Side-chain changes in a minibinder against an HPr domain-containing protein

The target was an HPr domain-containing protein from Collinsella, possibly a single domain of it, with the sequence: MWDGGAPVTYNNYHVAGFAGRMCDAAGGDMVEFTKTIKDPLGLHARPVALLYDIIAKHRSDVSVSIGDRHTDGRDVMGLMALYGECGEDIIFRVSGVDEASCVTSIRNLSL

The starting minibinder, the first parent sequence, was: MSYEELYDLYLEKIKEGIKDPKNSEEEKRRALASLERFIKDPDVSDEYKQKAKELAEILKALL

Predicted starting complex, target first:
Amino acid sequence: MWDGGAPVTYNNYHVAGFAGRMCDAAGGDMVEFTKTIKDPLGLHARPVALLYDIIAKHRSDVSVSIGDRHTDGRDVMGLMALYGECGEDIIFRVSGVDEASCVTSIRNLSL
Amino acid sequence: MSYEELYDLYLEKIKEGIKDPKNSEEEKRRALASLERFIKDPDVSDEYKQKAKELAEILKALL
């Protein structure tokens, strides 16, 4: 089954007025950040492959969203089906033992 | 992972999803749209484009 993604549920977390940290709930921490797609071809096969490779090399959970479309970052069909276009914002939500390294690697990726 | 390994994984996921009755019409249309972008992608070899075209035709028939 292709995971078309359910809406991300925002549970009682407080966002401190900028993307990057959610703190305070007993449910745990994650890092949230946004990248704008700059590639004129959008989030096409090459950038999806590069993104997937980063995520697959880490243990962290990664959620990837564009608008109301969501996918697990380890779902290659989901990444391709986000159908990201140049100028759209991708929201990444990263949580795990190696989240700092994972976040850095994704931030450094040219999309 | 090489680009070709990713492309194989992507196309396999499409094949699996075609057979899954839980995938909605909207999900099938999104999958088809992704295949159409893949087919037009200048970084994708003709071999992979042909495989993708075959899957796209199957999806079109289901929609």

All structures and binding outcomes described here came from prediction, and none was measured.

In the first trial, once L6D and E27Q were introduced into the binder, its predicted interaction with the target weakened sharply. L6, in the first helix, had rested against target A49, Y52 and V76, whereas E27 had only grazed target W2 and D3. The variant could not be placed reliably. A charged aspartate on a nonpolar patch was the likelier cause, although the changes were not separated.

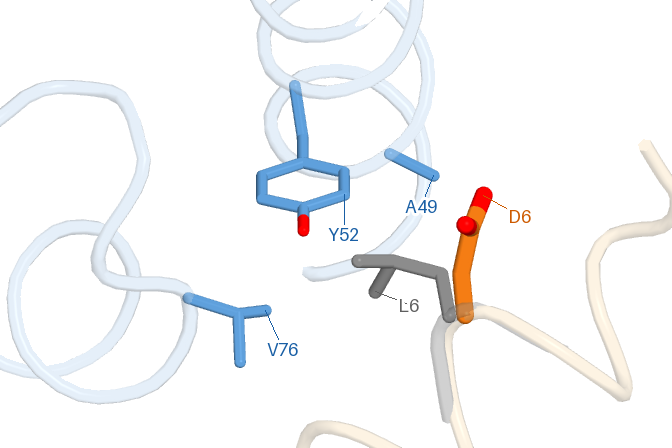
L6D near target A49, Y52 and V76, with the variant overlaid on the parent's pose (old side chain gray, new one orange, target residues blue). Throughout, dashed lines are the polar contacts of just the one model drawn; the text counts only contacts that most of the models share.

The I14K, D43E and S45D variant's predicted affinity decreased greatly. Binder I14 had lain against target W2 and M77, and loop residue D43 had formed a salt bridge with target R46, while S45 had no lasting contact. No dependable pose emerged, so the cost of putting lysine among hydrophobic neighbors remained only one possible explanation.

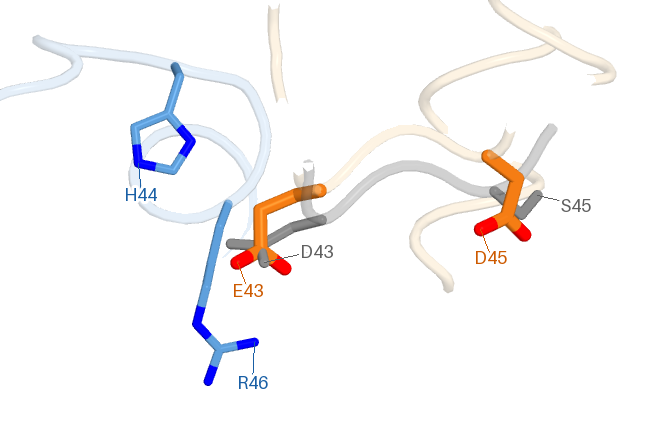
D43E and S45D, with target H44 and R46.

With R30Y and R37H applied to the second helix, modelled binding was reduced. R30 had sat against the like-charged target R69, and tyrosine merely brushed target A81. H37 still touched target Y83 but lacked the arginine's hydrogen bonds to the backbone of target L41 and G84, probably because it was too short to reach.

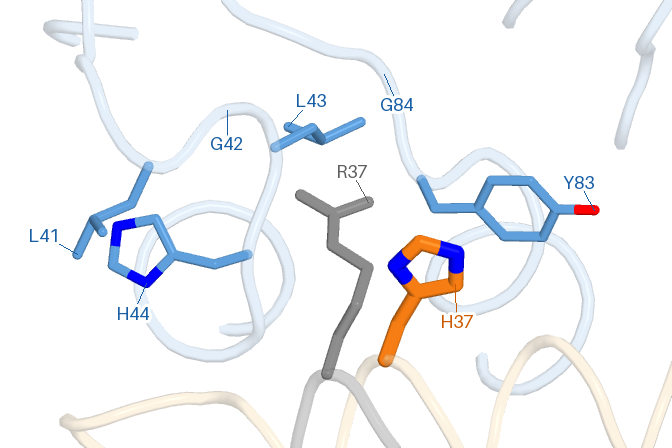
R37H, with target L41, H44, Y83 and G84.

The computed effect of M1Q, K13F and R30E on binding was strongly detrimental. Locally, much looked attractive: F13 added packing against target W2 and A81, and E30 formed a salt bridge with target R69. However, Q1 lost the methionine's contacts with target Y52 and D53, and in a shifted pose binder L6 and L9 also left Y52. Pairing opposite charges was evidently not enough to carry this combination.

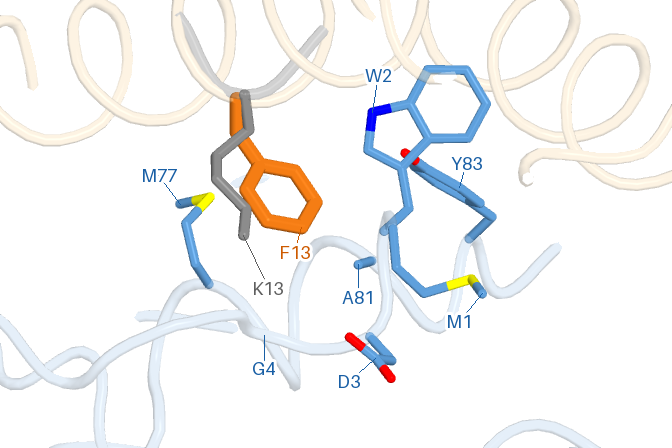
K13F near target W2, M77, A81 and Y83, with the parent overlaid on the new pose.

The predicted verdict on L9H and L59F was greatly reduced binding. Binder L9 had spanned target Y52 and V76, but the more polar histidine reached only V76. In the third helix, F59 lost the leucine's contact with target W2, and elsewhere binder Y3 left target L50. Thinner hydrophobic packing may have accounted for the decline.

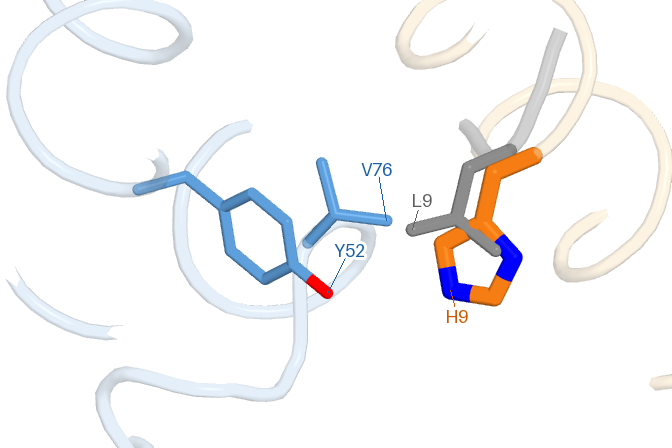
L9H, with target Y52 and V76.

Against the parent sequence, the D20Y, R37V and D43W variant was predicted to bind far more weakly. D20 had hydrogen-bonded to the backbone of target M1, R37 had done so with target L41 and G84, and D43 had paired with target R46. The variant had no trustworthy pose, but valine offered no side-chain hydrogen bonds and tryptophan no charge, which suggested that polar anchoring had been lost.

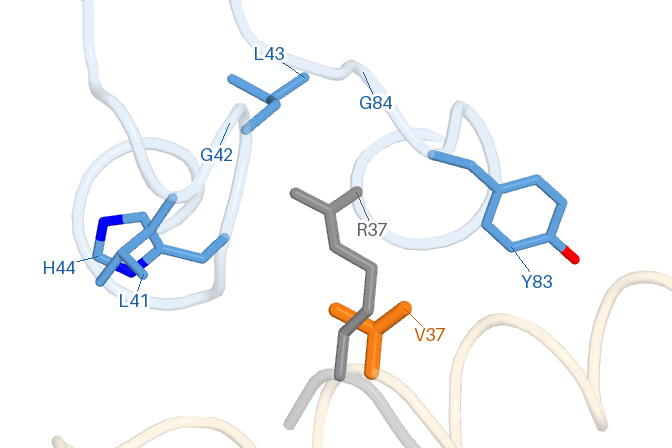
R37V, with target L41, H44, Y83 and G84.

Once Y3F and G17K were introduced, the modelled interaction weakened. Lacking the hydroxyl, F3 no longer hydrogen-bonded to target R46, and it stayed against R46 and A49 but not L50. K17 reached target Y83, where glycine had only skimmed target W2. The binder also shifted, drawing its M1 and L6 off target Y52, and neither change could be singled out as the cause.

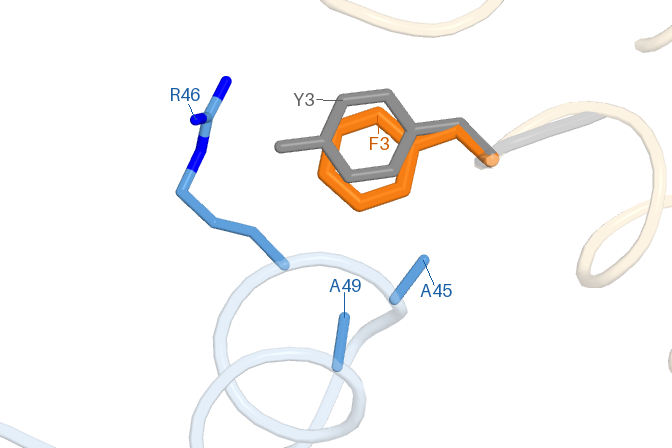
Y3F near target A45, R46 and A49, with the parent overlaid on the new pose.

The L9F, E27L and F38V variant's expected affinity fell steeply. L9 had contacted target Y52 and V76, F38 had covered target A45 and M80, and E27 had been peripheral. The complex could not be modelled with confidence. A ring might have crowded position 9, or valine left a hollow at position 38, even though both sites stayed hydrophobic.

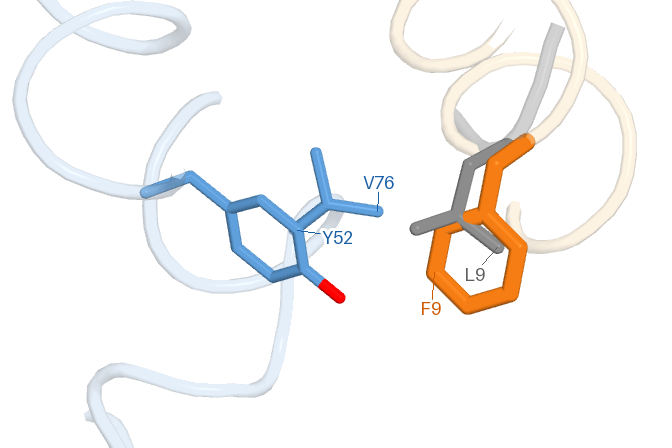
L9F near target Y52 and V76, with the variant overlaid on the parent's pose.

With G17D and N23R applied, predicted binding was roughly maintained. D17 gained a hydrogen bond to target Y83, while R23 gave up the asparagine's packing and hydrogen bond at target W2. The pose shifted, bringing binder L6 onto target A45 and M80 and taking binder M1 off target Y52 and D53. Gains and losses appeared to cancel, and the starting design remained the parent sequence.

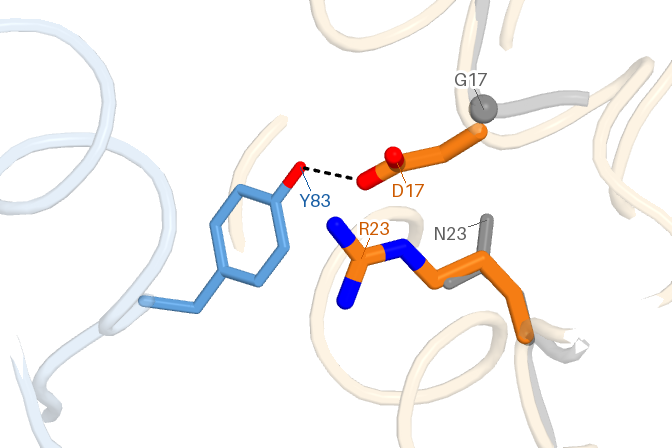
N23R and G17D, with target Y83 and the parent overlaid on the new pose.

The effect of M1G, E27Y and D41E on computed binding was detrimental. Glycine abandoned target Y52 and D53, whereas Y27 gained contact with target M77. E41 preserved the aspartate's hydrogen bonds to target H44 and the A45 backbone, and added packing on A45. Removing the methionine was the most visible loss, but the previous trial had shed those contacts at no net cost, so they explained the result poorly.

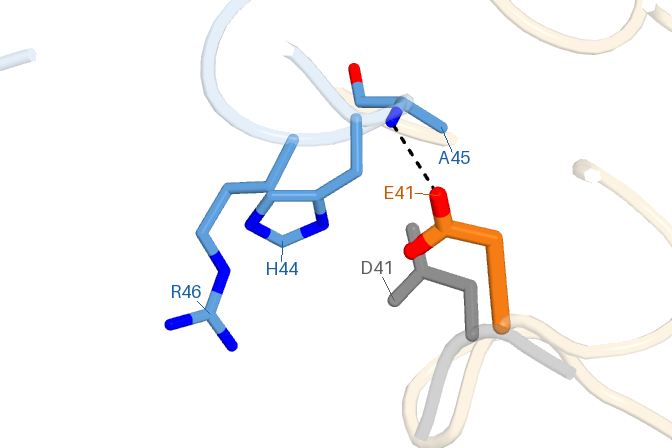
D41E, with target H44, A45 and R46.

The verdict on G17W and F38Y was a large reduction in predicted binding. W17 reached target M77, and Y38 kept the phenylalanine's contacts with target A45 and M80. Elsewhere, binder Y3, Y10 and S34 parted from target L50, V76 and M80, respectively. The tryptophan's bulk, or a hydroxyl in nonpolar surroundings, may have loosened the fit.

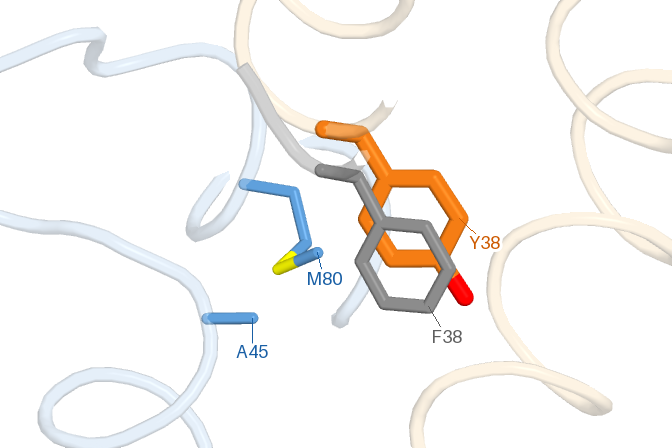
F38Y, with target A45 and M80.

Compared with the parent sequence, the Y10F and K13H variant was predicted to bind far more strongly. Y10 had touched target V76, M77 and M80, whereas F10 engaged only M80. H13 retained the lysine's contact with target M77 and the backbone hydrogen bond to target W2, and added packing on W2 and A81. In a shifted pose, binder L6 gained target A45 and M80, and binder M1 moved from target Y52 and D53 to V76.

Shedding a hydroxyl and a charge plausibly suited the first helix to this methionine-rich surface. Neither change was tested alone, however, and F13 had made similar contacts in a variant that fared badly. Both changes were carried forward in the new parent sequence.

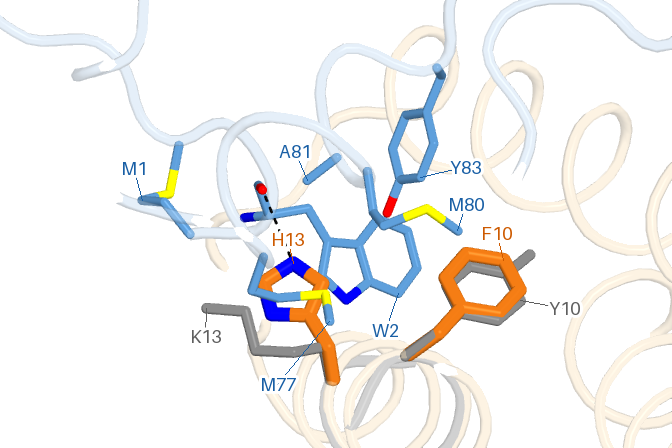
K13H and Y10F near target W2, M77, M80 and A81, with the parent overlaid on the new pose.

Once Y3D, F10M and L59I were introduced into that parent, the predicted interaction weakened markedly. Y3 had lain against target R46 and A49, but aspartate scarcely reached R46 despite its complementary charge. I59 lost the contact with target W2. M10 touched target A45 and V76 as well as M80, though in a different pose. Loss of nonpolar bulk at position 3, or of the rigid ring at position 10, could have unseated the helix.

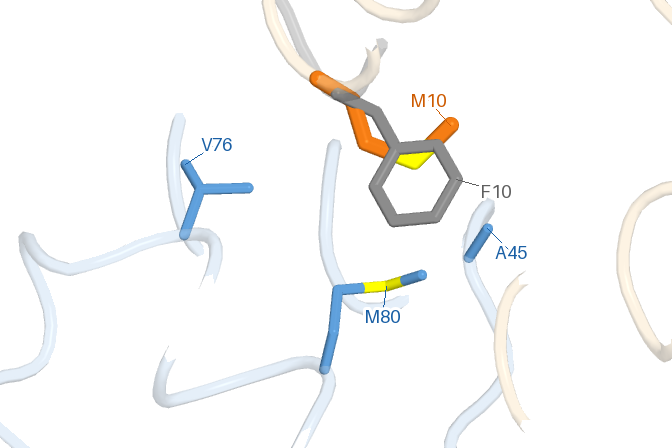
F10M near target A45, V76 and M80, with the parent overlaid on the new pose.

The R30S and P42Q variant's computed affinity decreased substantially. Serine kept the contact with target Y83 but left target R69, removing packing along with the like-charge approach. Q42 lost the proline's faint contact with target L41. The arginine's long side chain may have been worth more than its charge cost, or the proline may have held the binder's loop in shape.

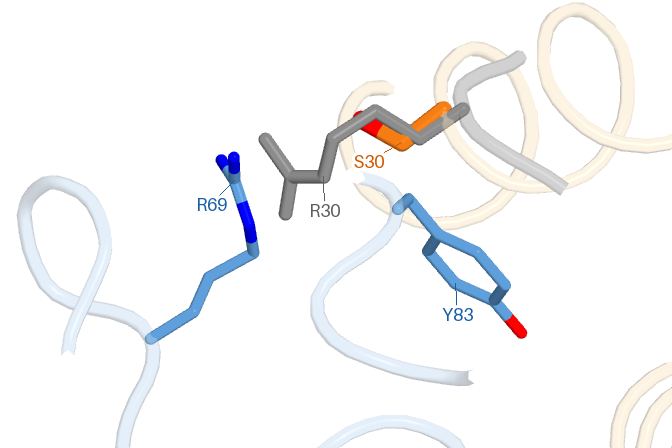
R30S, with target R69 and Y83.

With N23S, D41S and D43N applied to the loops, binding was expected to be much reduced. S23 lost the hydrogen bond and packing at target W2, from which binder H13 also detached. S41 lost the hydrogen bond to target H44 and only grazed target L41, and N43 gave up a slight contact with target R46. A new salt bridge between binder R30 and target E85 did not compensate. Since N23 had earlier been replaced without net harm, D41S was a reasonable suspect.

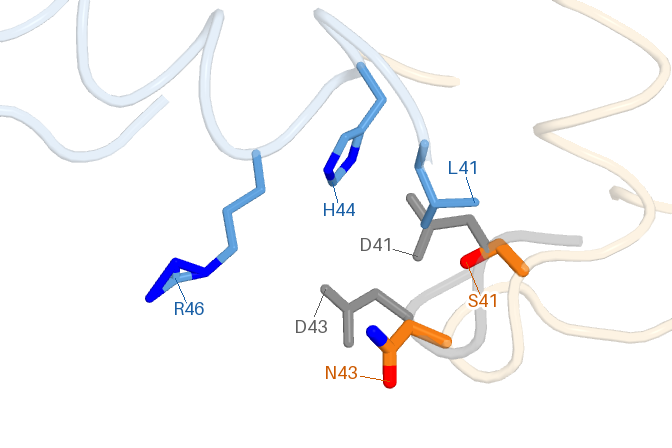
D41S and D43N, with target L41, H44 and R46.

The modelled effect of K40A and E47S on binding was unfavorable. K40, at the end of the second helix, had only brushed target L41, and alanine made no stable contact. Position 47 of the binder had none before or after. The contacts did not explain this outcome.

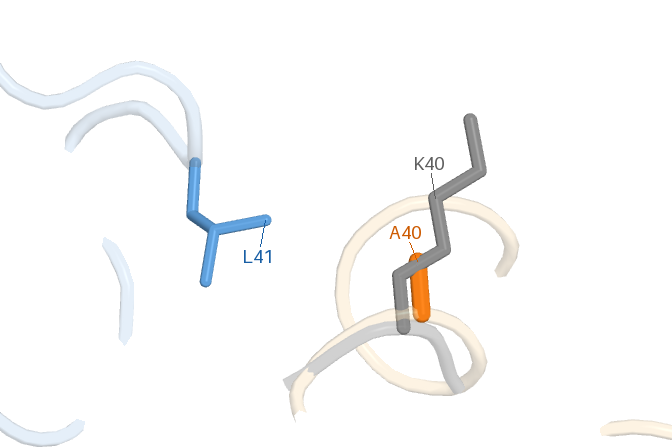
K40A, with target L41.

The predicted verdict on Y3L, L9M and E26A was improved binding. L3 lay against target A45 and R46, where tyrosine had met R46 and A49. M9 settled on target V76 and M77, which leucine had only skimmed in this parent, while position 26 made no lasting contact in either form. Binder L6 gained target V48, although H13 lost its backbone hydrogen bond to target W2. The longer, flexible methionine and the more compact leucine may have seated the helix better, but their contributions were not isolated. All three changes entered the parent sequence.

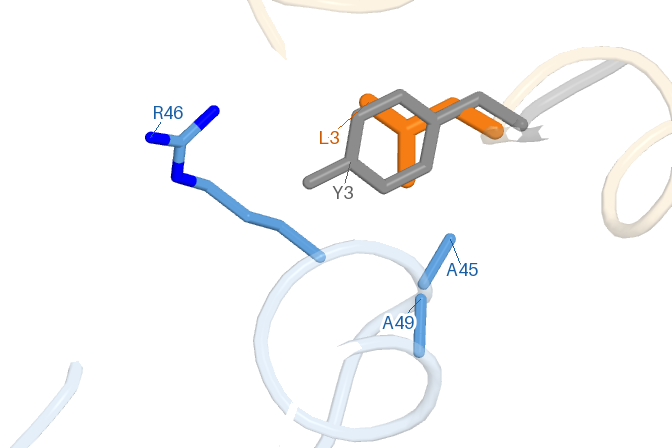
Y3L, with target A45, R46 and A49.

Relative to this parent sequence, the A31I and R37Q variant's predicted binding was far weaker. I31 touched target Y83 as alanine had. R37 had packed against target L41, hydrogen-bonded to its backbone and formed a salt bridge with target E85, whereas the shorter, neutral glutamine barely reached target P40 and L41. Binder R30 gained salt bridges with target E85 and E88, but these apparently could not replace the lost anchor. Crowding by isoleucine also remained possible.

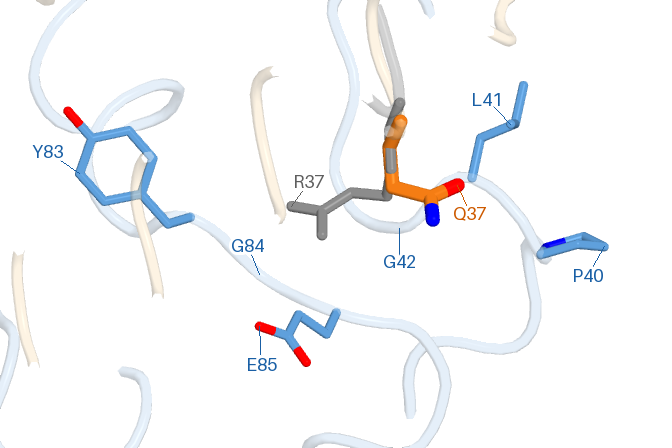
R37Q, with target P40, L41, Y83 and E85.

The best design overall therefore carried Y3L, L9M, Y10F, K13H and E26A. It was predicted to bind far better than the starting design, with a confidently modelled interface, and its sequence was: MSLEELYDMFLEHIKEGIKDPKNSEAEKRRALASLERFIKDPDVSDEYKQKAKELAEILKALL

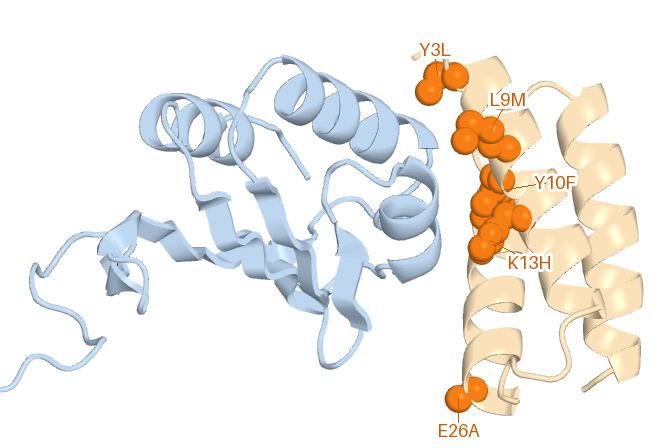
The final complex, with the target in pale blue, the binder in pale orange and side chains that differ from the start as orange spheres.

Taken together, the predictions favored a largely nonpolar first helix laid across target A45, V48, A49, V76, M77, M80 and A81. In the best design this meant leucine at binder positions 3 and 6, methionine at 9, phenylalanine at 10 and histidine at 13, supported by M1 and Y7. Beside this patch, they favored an arginine at position 37, long enough to reach the target L41 backbone and E85, and an aspartate at 41 to hydrogen-bond with target H44. Binder R30, A31 and S34 covered target Y83, and every variant that replaced R30 or R37 fared worse, despite the like charge that R30 faced.

The predictions disfavored variants with aspartate at binder position 3 or 6, a ring at 9 or lysine at 14, and those that replaced M1, F38, D41, D43 or L59. Because changes always came in groups, these preferences remained inferences about individual positions. The most consistent was for well-fitted hydrophobic side chains on the first helix with the polar anchors left intact, an arrangement for which new salt bridges elsewhere did not substitute.